Interviewer: The target is a PssE/Cps14G family polysaccharide biosynthesis glycosyltransferase from Pseudomonadota, or possibly one domain of it: MKIFVTVGTTRFDSLVQYIAENEYFRTHECVLQVGSGGPHPDSFQVFDYTNQIDRFYAWADVIITHAGAGSIYRLLDMRKSLVIVPNTDRLDPHQSDIARFMHENGHALAVDSLPELTAFVEKAATMRFHPFEREAFFAVEDILNFIASEVN

The starting design is a 65-residue minibinder: MSKEERKYLQKTLKKLSEAFKTLEKAYEAWKKSDNPTKEGQLFFFELLAPIDMAMSAIKIALHLN

The predicted pose of the binder on its target:
Amino acid sequence: MKIFVTVGTTRFDSLVQYIAENEYFRTHECVLQVGSGGPHPDSFQVFDYTNQIDRFYAWADVIITHAGAGSIYRLLDMRKSLVIVPNTDRLDPHQSDIARFMHENGHALAVDSLPELTAFVEKAATMRFHPFEREAFFAVEDILNFIASEVN
Amino acid sequence: MSKEERKYLQKTLKKLSEAFKTLEKAYEAWKKSDNPTKEGQLFFFELLAPIDMAMSAIKIALHLN
Repeated sequence: MKIFVTVGTTRFDSLVQYIAENEYFRTHECVLQVGSGGPHPDSFQVFDYTNQIDRFYAWADVIITHAGAGSIYRLLDMRKSLVIVPNTDRLDPHQSDIARFMHENGHALAVDSLPELTAFVEKAATMRFHPFEREAFFAVEDILNFIASEVN
Repeated sequence: MSKEERKYLQKTLKKLSEAFKTLEKAYEAWKKSDNPTKEGQLFFFELLAPIDMAMSAIKIALHLN
């Protein structure tokens, strides 16, 4: 299967190292987005920054993602199969909460322990997820419009 | 990218990062409230997501240019 791994724009070296050392990922087509200055394991296509991230989102059968709110919302809008890994190398409490929320409501899988990651990837590849439908609180759109107008 | 353009993108990123951290504090205070609801939690996620997207877009632009 085609697996895209993304840690966003920050470092999550423990995830990248786990994937690099695990033979399971070498038996699949894996592309890794690592944080700037992060490890570039030799067996994989690796990059740190791109302005074409949606190409990799569309390419992948399963996406392993850090629990960044922006990434999760974008990927669920695209109806992608997600395995969310809260970044344990950083202490961002809302990331654990959003990962748990999406898992409990059937929108994605969330992994608390890296040894369980491959089992969750196999499950995500065949699972039907409950679609995440935003009843957007109107404030989100209004806040974005307000911020944009103030920066001009 | 011009020097002026880069300067204001860097300033904007700093301001968005400060707003994001402040919003995280508001979320933590809300979690400790008497009745943290599912709808309230979604309200905070829907605020955090677009700010996170904007910060990421600026970081990418500054790095690639």

Where do they meet?

Designer: The binder's first helix lies against the target's His94 and Asp97. Its second runs from the target's Phe101 and Phe132, past Ala69, Gly70 and Tyr73, to a loop carrying Tyr49, Thr50 and Asn51. All structures and binding changes here are computed predictions, unconfirmed by measurement. Each design is compared with the best so far, the parent sequence.

Interviewer: Would mutating the binder's phenylalanine 43 to methionine be worth keeping?

Designer: Not especially; predicted binding barely changes. Phe43 rests on the target's Phe137, while methionine finds no steady partner, so that contact seems dispensable.

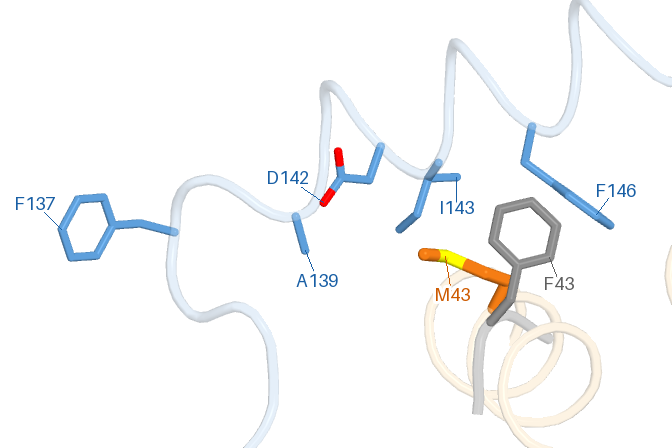
Phenylalanine 43 to methionine near the target's Phe137, with the old side chain gray, the new one orange and target residues blue. Here and below, any dashes link polar atoms that lie close in one sampled model; the text counts only contacts that most of the models share.

Interviewer: Is the binder improved by glutamate 46 to tyrosine with histidine 63 to isoleucine?

Designer: It appears not; predicted binding worsens. Position 46 leaves the target's Tyr73 for Arg134 and Ala136, hydrogen bonding to the latter's backbone. Ile63 touches the target's Tyr49, as histidine does. Either mutation could be responsible.

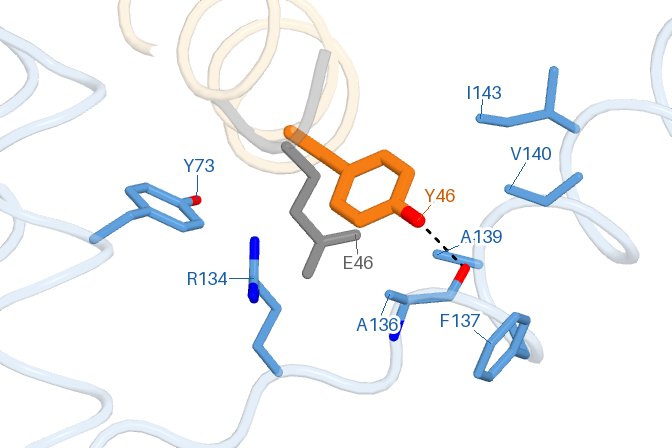
Glutamate 46 to tyrosine, with the target's Tyr73, Arg134 and Ala136.

Interviewer: Would glutamate 46 to tyrosine with leucine 48 to phenylalanine make a stronger or weaker candidate?

Designer: Weaker, the prediction suggests. Tyr46 trades the target's Tyr73 for Phe138, and the binder's Phe45 also loses Tyr73. Position 48 stays against the target's His94. Tyr46 is common to both setbacks, which makes it a suspect, though it is not tested alone.

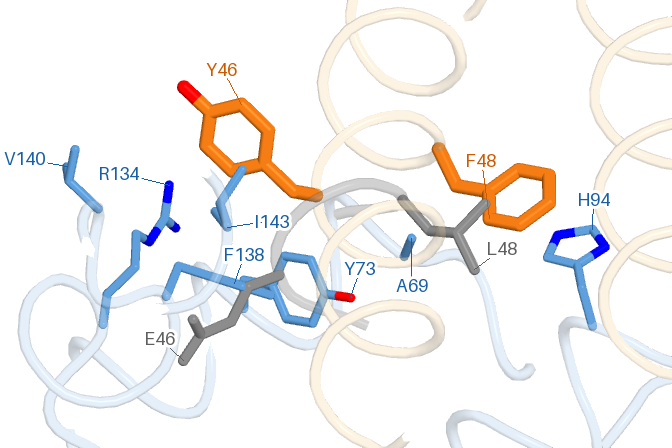
Glutamate 46 to tyrosine and leucine 48 to phenylalanine, with the target's Tyr73, His94 and Phe138.

Interviewer: How does histidine 63 to tyrosine alter recognition of the target?

Designer: Predicted recognition improves, and this becomes the parent sequence. Histidine touches only the target's Tyr49. Tyrosine keeps that contact, reaches Ser36 and Asp48, and hydrogen bonds to Asp48. Its longer reach and hydroxyl plausibly suit these polar loops. The binder's Lys59 also meets the target's Thr9.

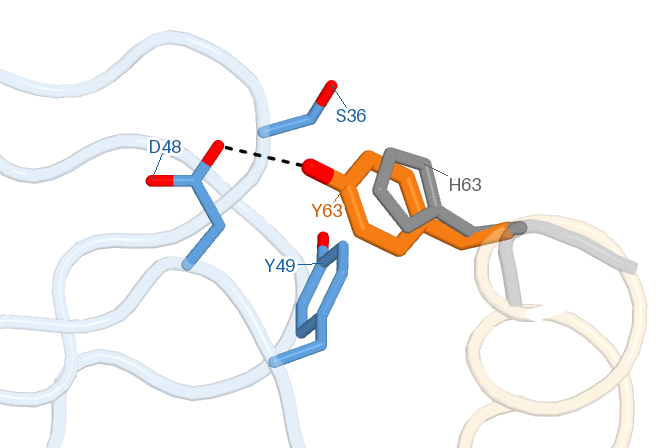
Histidine 63 to tyrosine, with the target's Ser36, Asp48 and Tyr49.

Interviewer: Would glutamine 41 to leucine with leucine 48 to phenylalanine be worth adopting?

Designer: Yes, predicted binding improves, and both join Tyr63 in the parent sequence. Gln41 only grazes the target's Asp97 and Phe101, whereas leucine lays a nonpolar side chain against the Phe101 ring. Phe48 keeps the contact with the target's His94.

The whole binder also shifts. Its Phe45 leaves the target's Asp97 and Phe101 and gains Ala69, Ile72 and Met102, while its Lys38 loses a hydrogen bond to the target's Asn105. The more hydrophobic seat for Phe45 may explain the gain, but neither mutation can take sole credit.

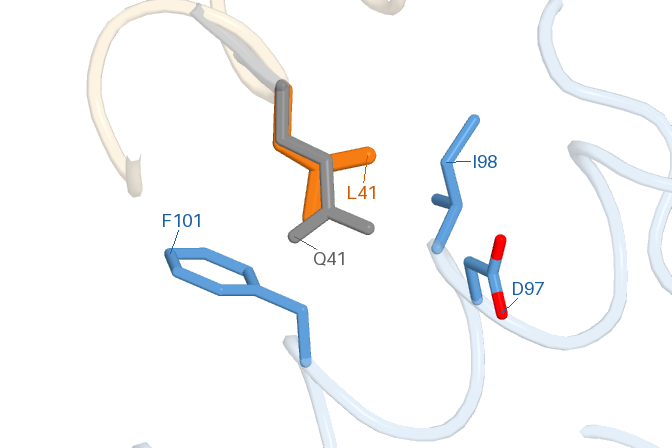
Glutamine 41 to leucine, with the target's Asp97, Ile98 and Phe101.

Interviewer: Does glutamate 24 to arginine with phenylalanine 45 to methionine improve the binder?

Designer: It appears not; predicted binding falls sharply. Arg24 turns a like-charge encounter with the target's Asp92 into a salt bridge, but gives up glutamate's hydrogen bond and contact with His94. Met45 stays in the target's hydrophobic pocket but misses Phe132. The binder's Asp52 also loses its hydrogen bond to the backbone of the target's Gly70. The salt bridge apparently cannot offset these losses.

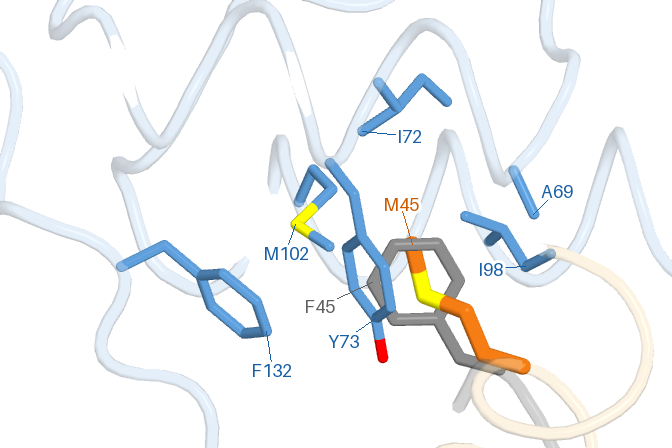
Phenylalanine 45 to methionine, with the target's Ala69, Ile72, Tyr73, Ile98, Met102 and Phe132.

Interviewer: Is a design with glutamate 24 to glutamine and phenylalanine 45 to tryptophan stronger or weaker?

Designer: Weaker, as modelled. Gln24 removes the like charge near the target's Asp92 and still touches His94, but without the hydrogen bond. Trp45 keeps phenylalanine's partners, adds the target's Leu76 and hydrogen bonds to the Ala69 backbone. This pairing cannot show which mutation is costly.

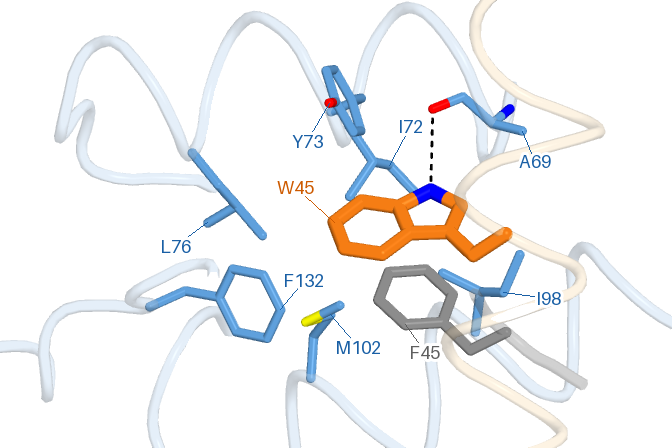
Phenylalanine 45 to tryptophan, with the target's Ala69, Ile72, Leu76 and Phe132.

Interviewer: What do phenylalanine 45 to leucine and tyrosine 63 to tryptophan do to recognition?

Designer: Predicted recognition worsens. The smaller Leu45 loses the target's Ile72, Met102 and Phe132. Trp63 stays against the target's Asp48 and Tyr49 but loses Ser36 and the hydrogen bond to Asp48. An underfilled pocket, the missing hydroxyl, or both could account for it.

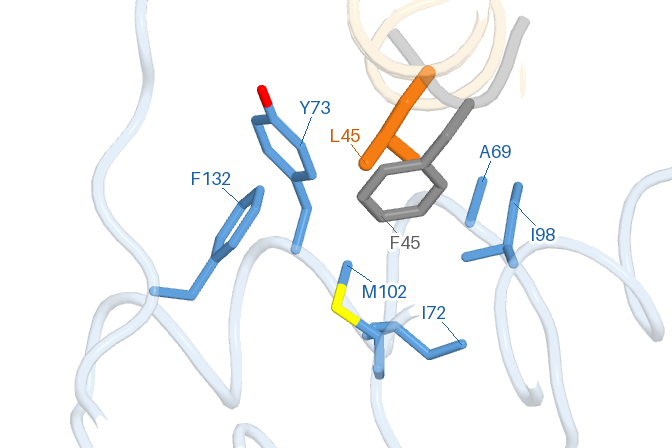
Phenylalanine 45 to leucine, with the target's Ile72, Met102 and Phe132.

Interviewer: Would proline 50 to alanine with leucine 64 to phenylalanine be worth keeping?

Designer: Not especially; computed binding hardly moves. Neither proline nor alanine at 50 has a steady partner. Phe64 adds the target's Tyr49 to leucine's contacts with Thr50 and Asn51, but the binder's Ile60 loses the target's Thr9, and Tyr63 loses the target's Ser36. Gains and losses may cancel.

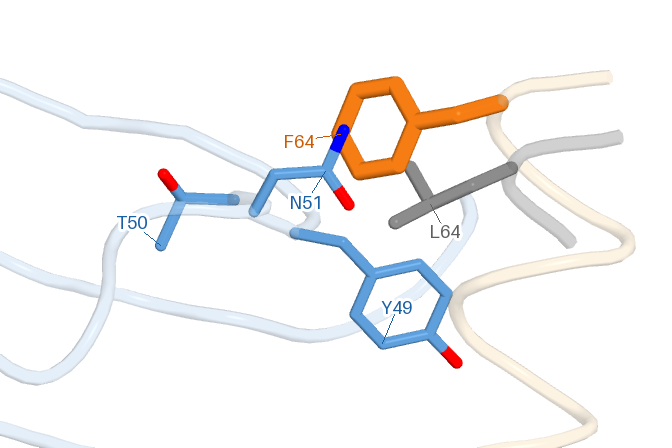
Leucine 64 to phenylalanine, with the target's Tyr49, Thr50 and Asn51.

Interviewer: Is the binder improved by phenylalanine 45 to tryptophan alone?

Designer: It appears not; predicted binding declines. Tryptophan again keeps the pocket contacts and adds the target's Leu76 and a hydrogen bond to the Ala69 backbone, so contacts do not explain the result. Perhaps the larger ring fits with strain. Here the cost does belong to tryptophan.

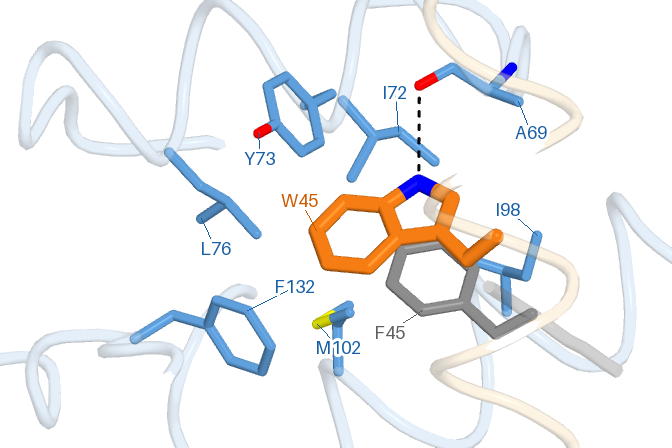
Phenylalanine 45 to tryptophan, with the target's Ala69, Tyr73, Leu76 and Ile98.

Interviewer: Would proline 50 to alanine by itself make a stronger or weaker candidate?

Designer: Neither; it is predicted to be equivalent. Neither residue touches the target steadily, and removing this proline from the helix brings no evident benefit.

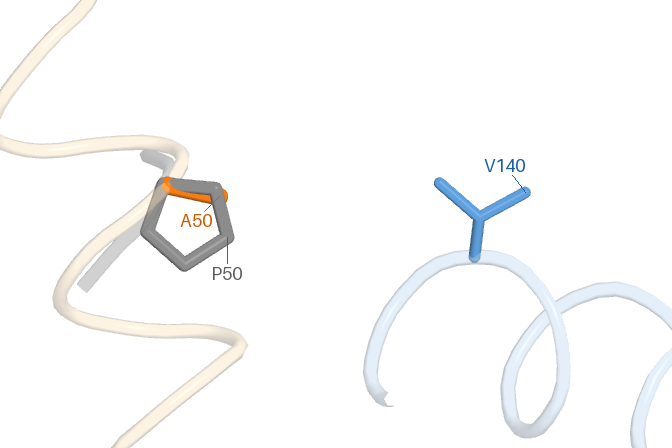
Proline 50 to alanine, with the target's Val140.

Interviewer: How does lysine 31 to proline with glutamate 46 to leucine alter recognition?

Designer: Modelled recognition worsens. Pro31 forfeits the salt bridge to the target's Asp97 and may disturb the first helix, where Glu24 loses its hydrogen bond to the target's His94. In the parent sequence, Glu46 touches the target's Glu135 and Phe137 and hydrogen bonds to the Glu135 backbone; leucine touches Phe138 instead. Both mutations remove polar interactions, and their effects cannot be separated.

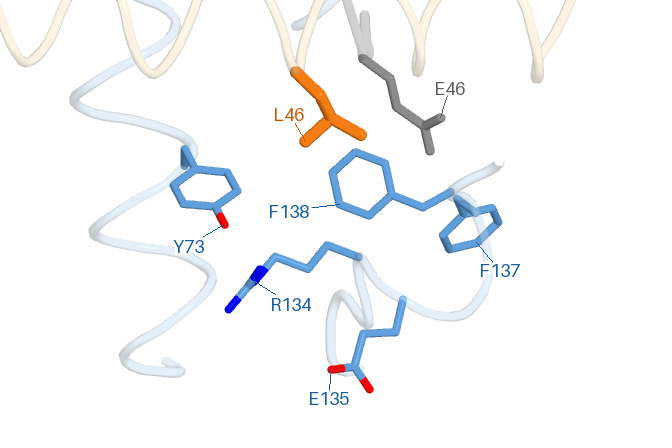
Glutamate 46 to leucine, with the target's Glu135, Phe137 and Phe138.

Interviewer: Would lysine 38 to arginine be worth adopting?

Designer: Not especially; expected binding is about the same. Both lie against the target's Phe101. Arginine adds a hydrogen bond to Asn105, while the binder's Glu28 loses the target's Pro93. A hydrogen bond at the rim may gain little, since water competes for it.

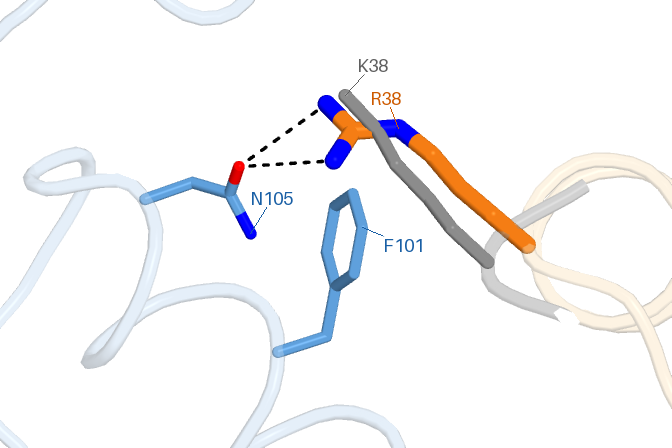
Lysine 38 to arginine, with the target's Phe101 and Asn105.

Interviewer: Does leucine 42 to valine improve the binder?

Designer: It appears not; the prediction is essentially unchanged. The shorter valine keeps the target's Phe101 and loses Phe132, suggesting that this position need not reach both.

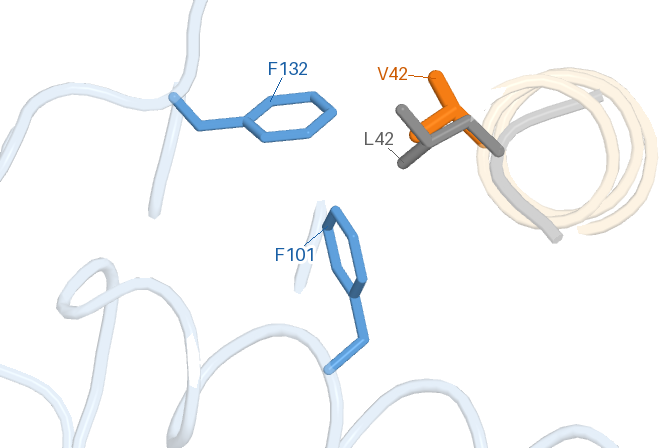
Leucine 42 to valine, with the target's Phe101 and Phe132.

Interviewer: Would serine 56 to leucine give a stronger or weaker candidate?

Designer: Much weaker, by prediction. Serine just brushes the target's Thr9. Leucine presses against it, and the binder's Ile60 leaves Thr9 and picks up the target's Asn51. The likely reading is that there is little room here, so added bulk disturbs the neighbouring fit.

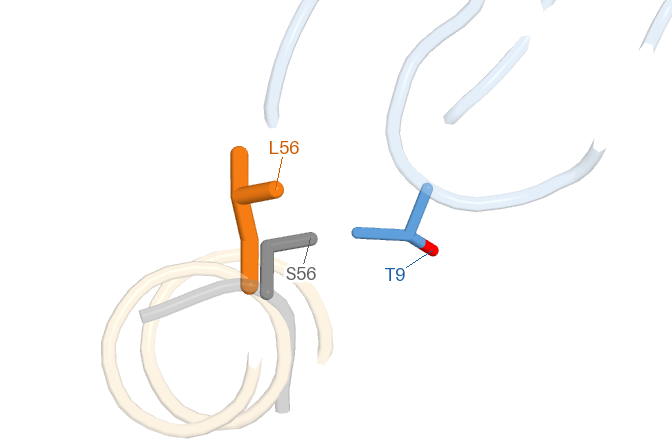
Serine 56 to leucine, with the target's Thr9.

Interviewer: How does glutamate 24 to aspartate affect recognition?

Designer: Predicted recognition is unchanged. Aspartate makes less contact with the target's His94 but keeps the hydrogen bond, along with the like charge near Asp92. Arginine and glutamine both lose that bond, so it may matter more than the repulsion, though both come with mutations at 45.

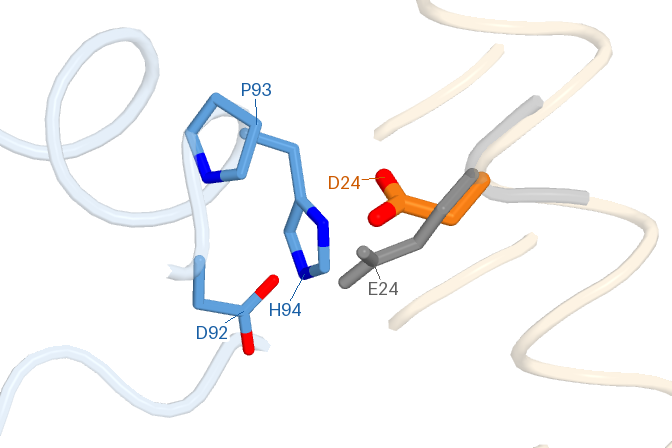
Glutamate 24 to aspartate, with the target's Asp92, Pro93 and His94.

Interviewer: Would leucine 42 to proline be worth keeping?

Designer: Not especially; predicted binding barely differs. Like valine, proline keeps the target's Phe101 and loses Phe132. Some other contacts rearrange, with the binder's Lys38 leaving Phe101 and Met53 leaving the target's Tyr73. The position seems tolerant, although proline in a helix remains a folding risk.

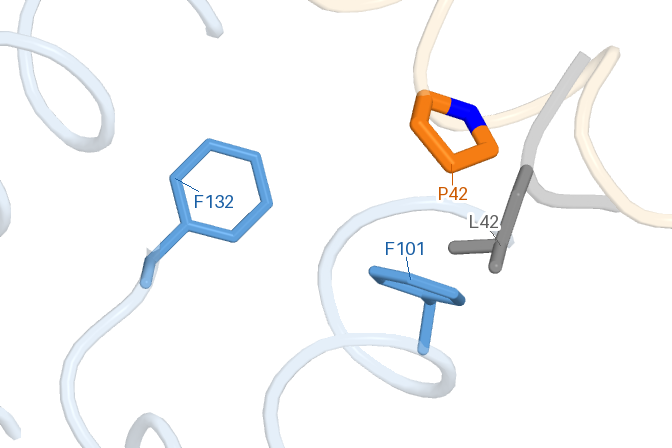
Leucine 42 to proline, with the target's Phe101 and Phe132.

Interviewer: Is the binder improved by proline 50 to phenylalanine?

Designer: It appears not; computed binding stays level. Where proline has no steady partner, phenylalanine reaches the target's Tyr73, as does the binder's Glu46. Extra contact there seems to add little.

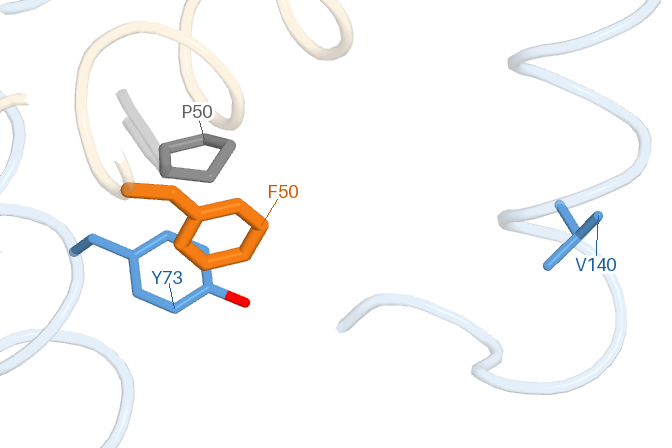
Proline 50 to phenylalanine, with the target's Tyr73 and Val140.

Interviewer: Which design comes out best overall?

Designer: The one carrying glutamine 41 to leucine, leucine 48 to phenylalanine and histidine 63 to tyrosine. It is predicted to bind far better than the start, with a confidently modelled interface: MSKEERKYLQKTLKKLSEAFKTLEKAYEAWKKSDNPTKEGLLFFFELFAPIDMAMSAIKIALYLN

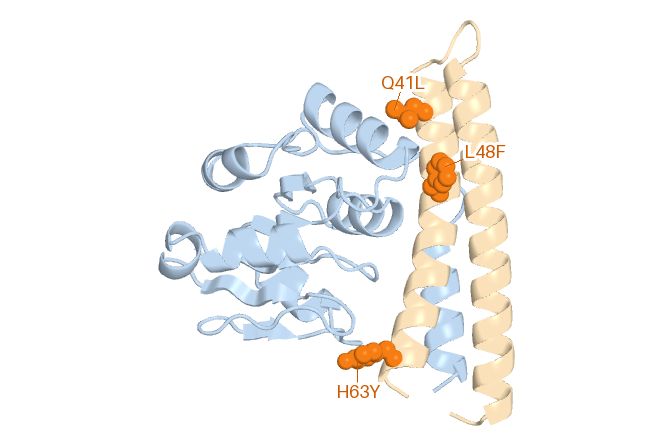
The whole final complex, with the target pale blue, the binder pale orange and side chains that differ from the start as orange spheres.

Interviewer: What does this target want from a binder?

Designer: The predictions favor phenylalanine at binder position 45, in the pocket formed by the target's Ala69, Ile72, Tyr73, Ile98, Met102 and Phe132. They favor tyrosine at 63, hydrogen bonding to the target's Asp48, and the pairing of Leu41 and Phe48, against the target's Phe101 and His94 respectively.

The best design also retains polar links, though their individual worth is not isolated. An acidic residue at 24 bonds to the target's His94, Tyr27 and Lys31 to its Asp97, and Glu46 and Asp52 to its backbone at Glu135 and Gly70. Binder positions 38, 42, 43 and 50 tolerate the mutations tried.

The predictions argue against bulk at 56, where serine suits the space beside the target's Thr9, and against tryptophan at 45. Less certainly, because the mutations come in pairs, they discourage methionine or leucine at 45, replacing Glu46 and proline at 31.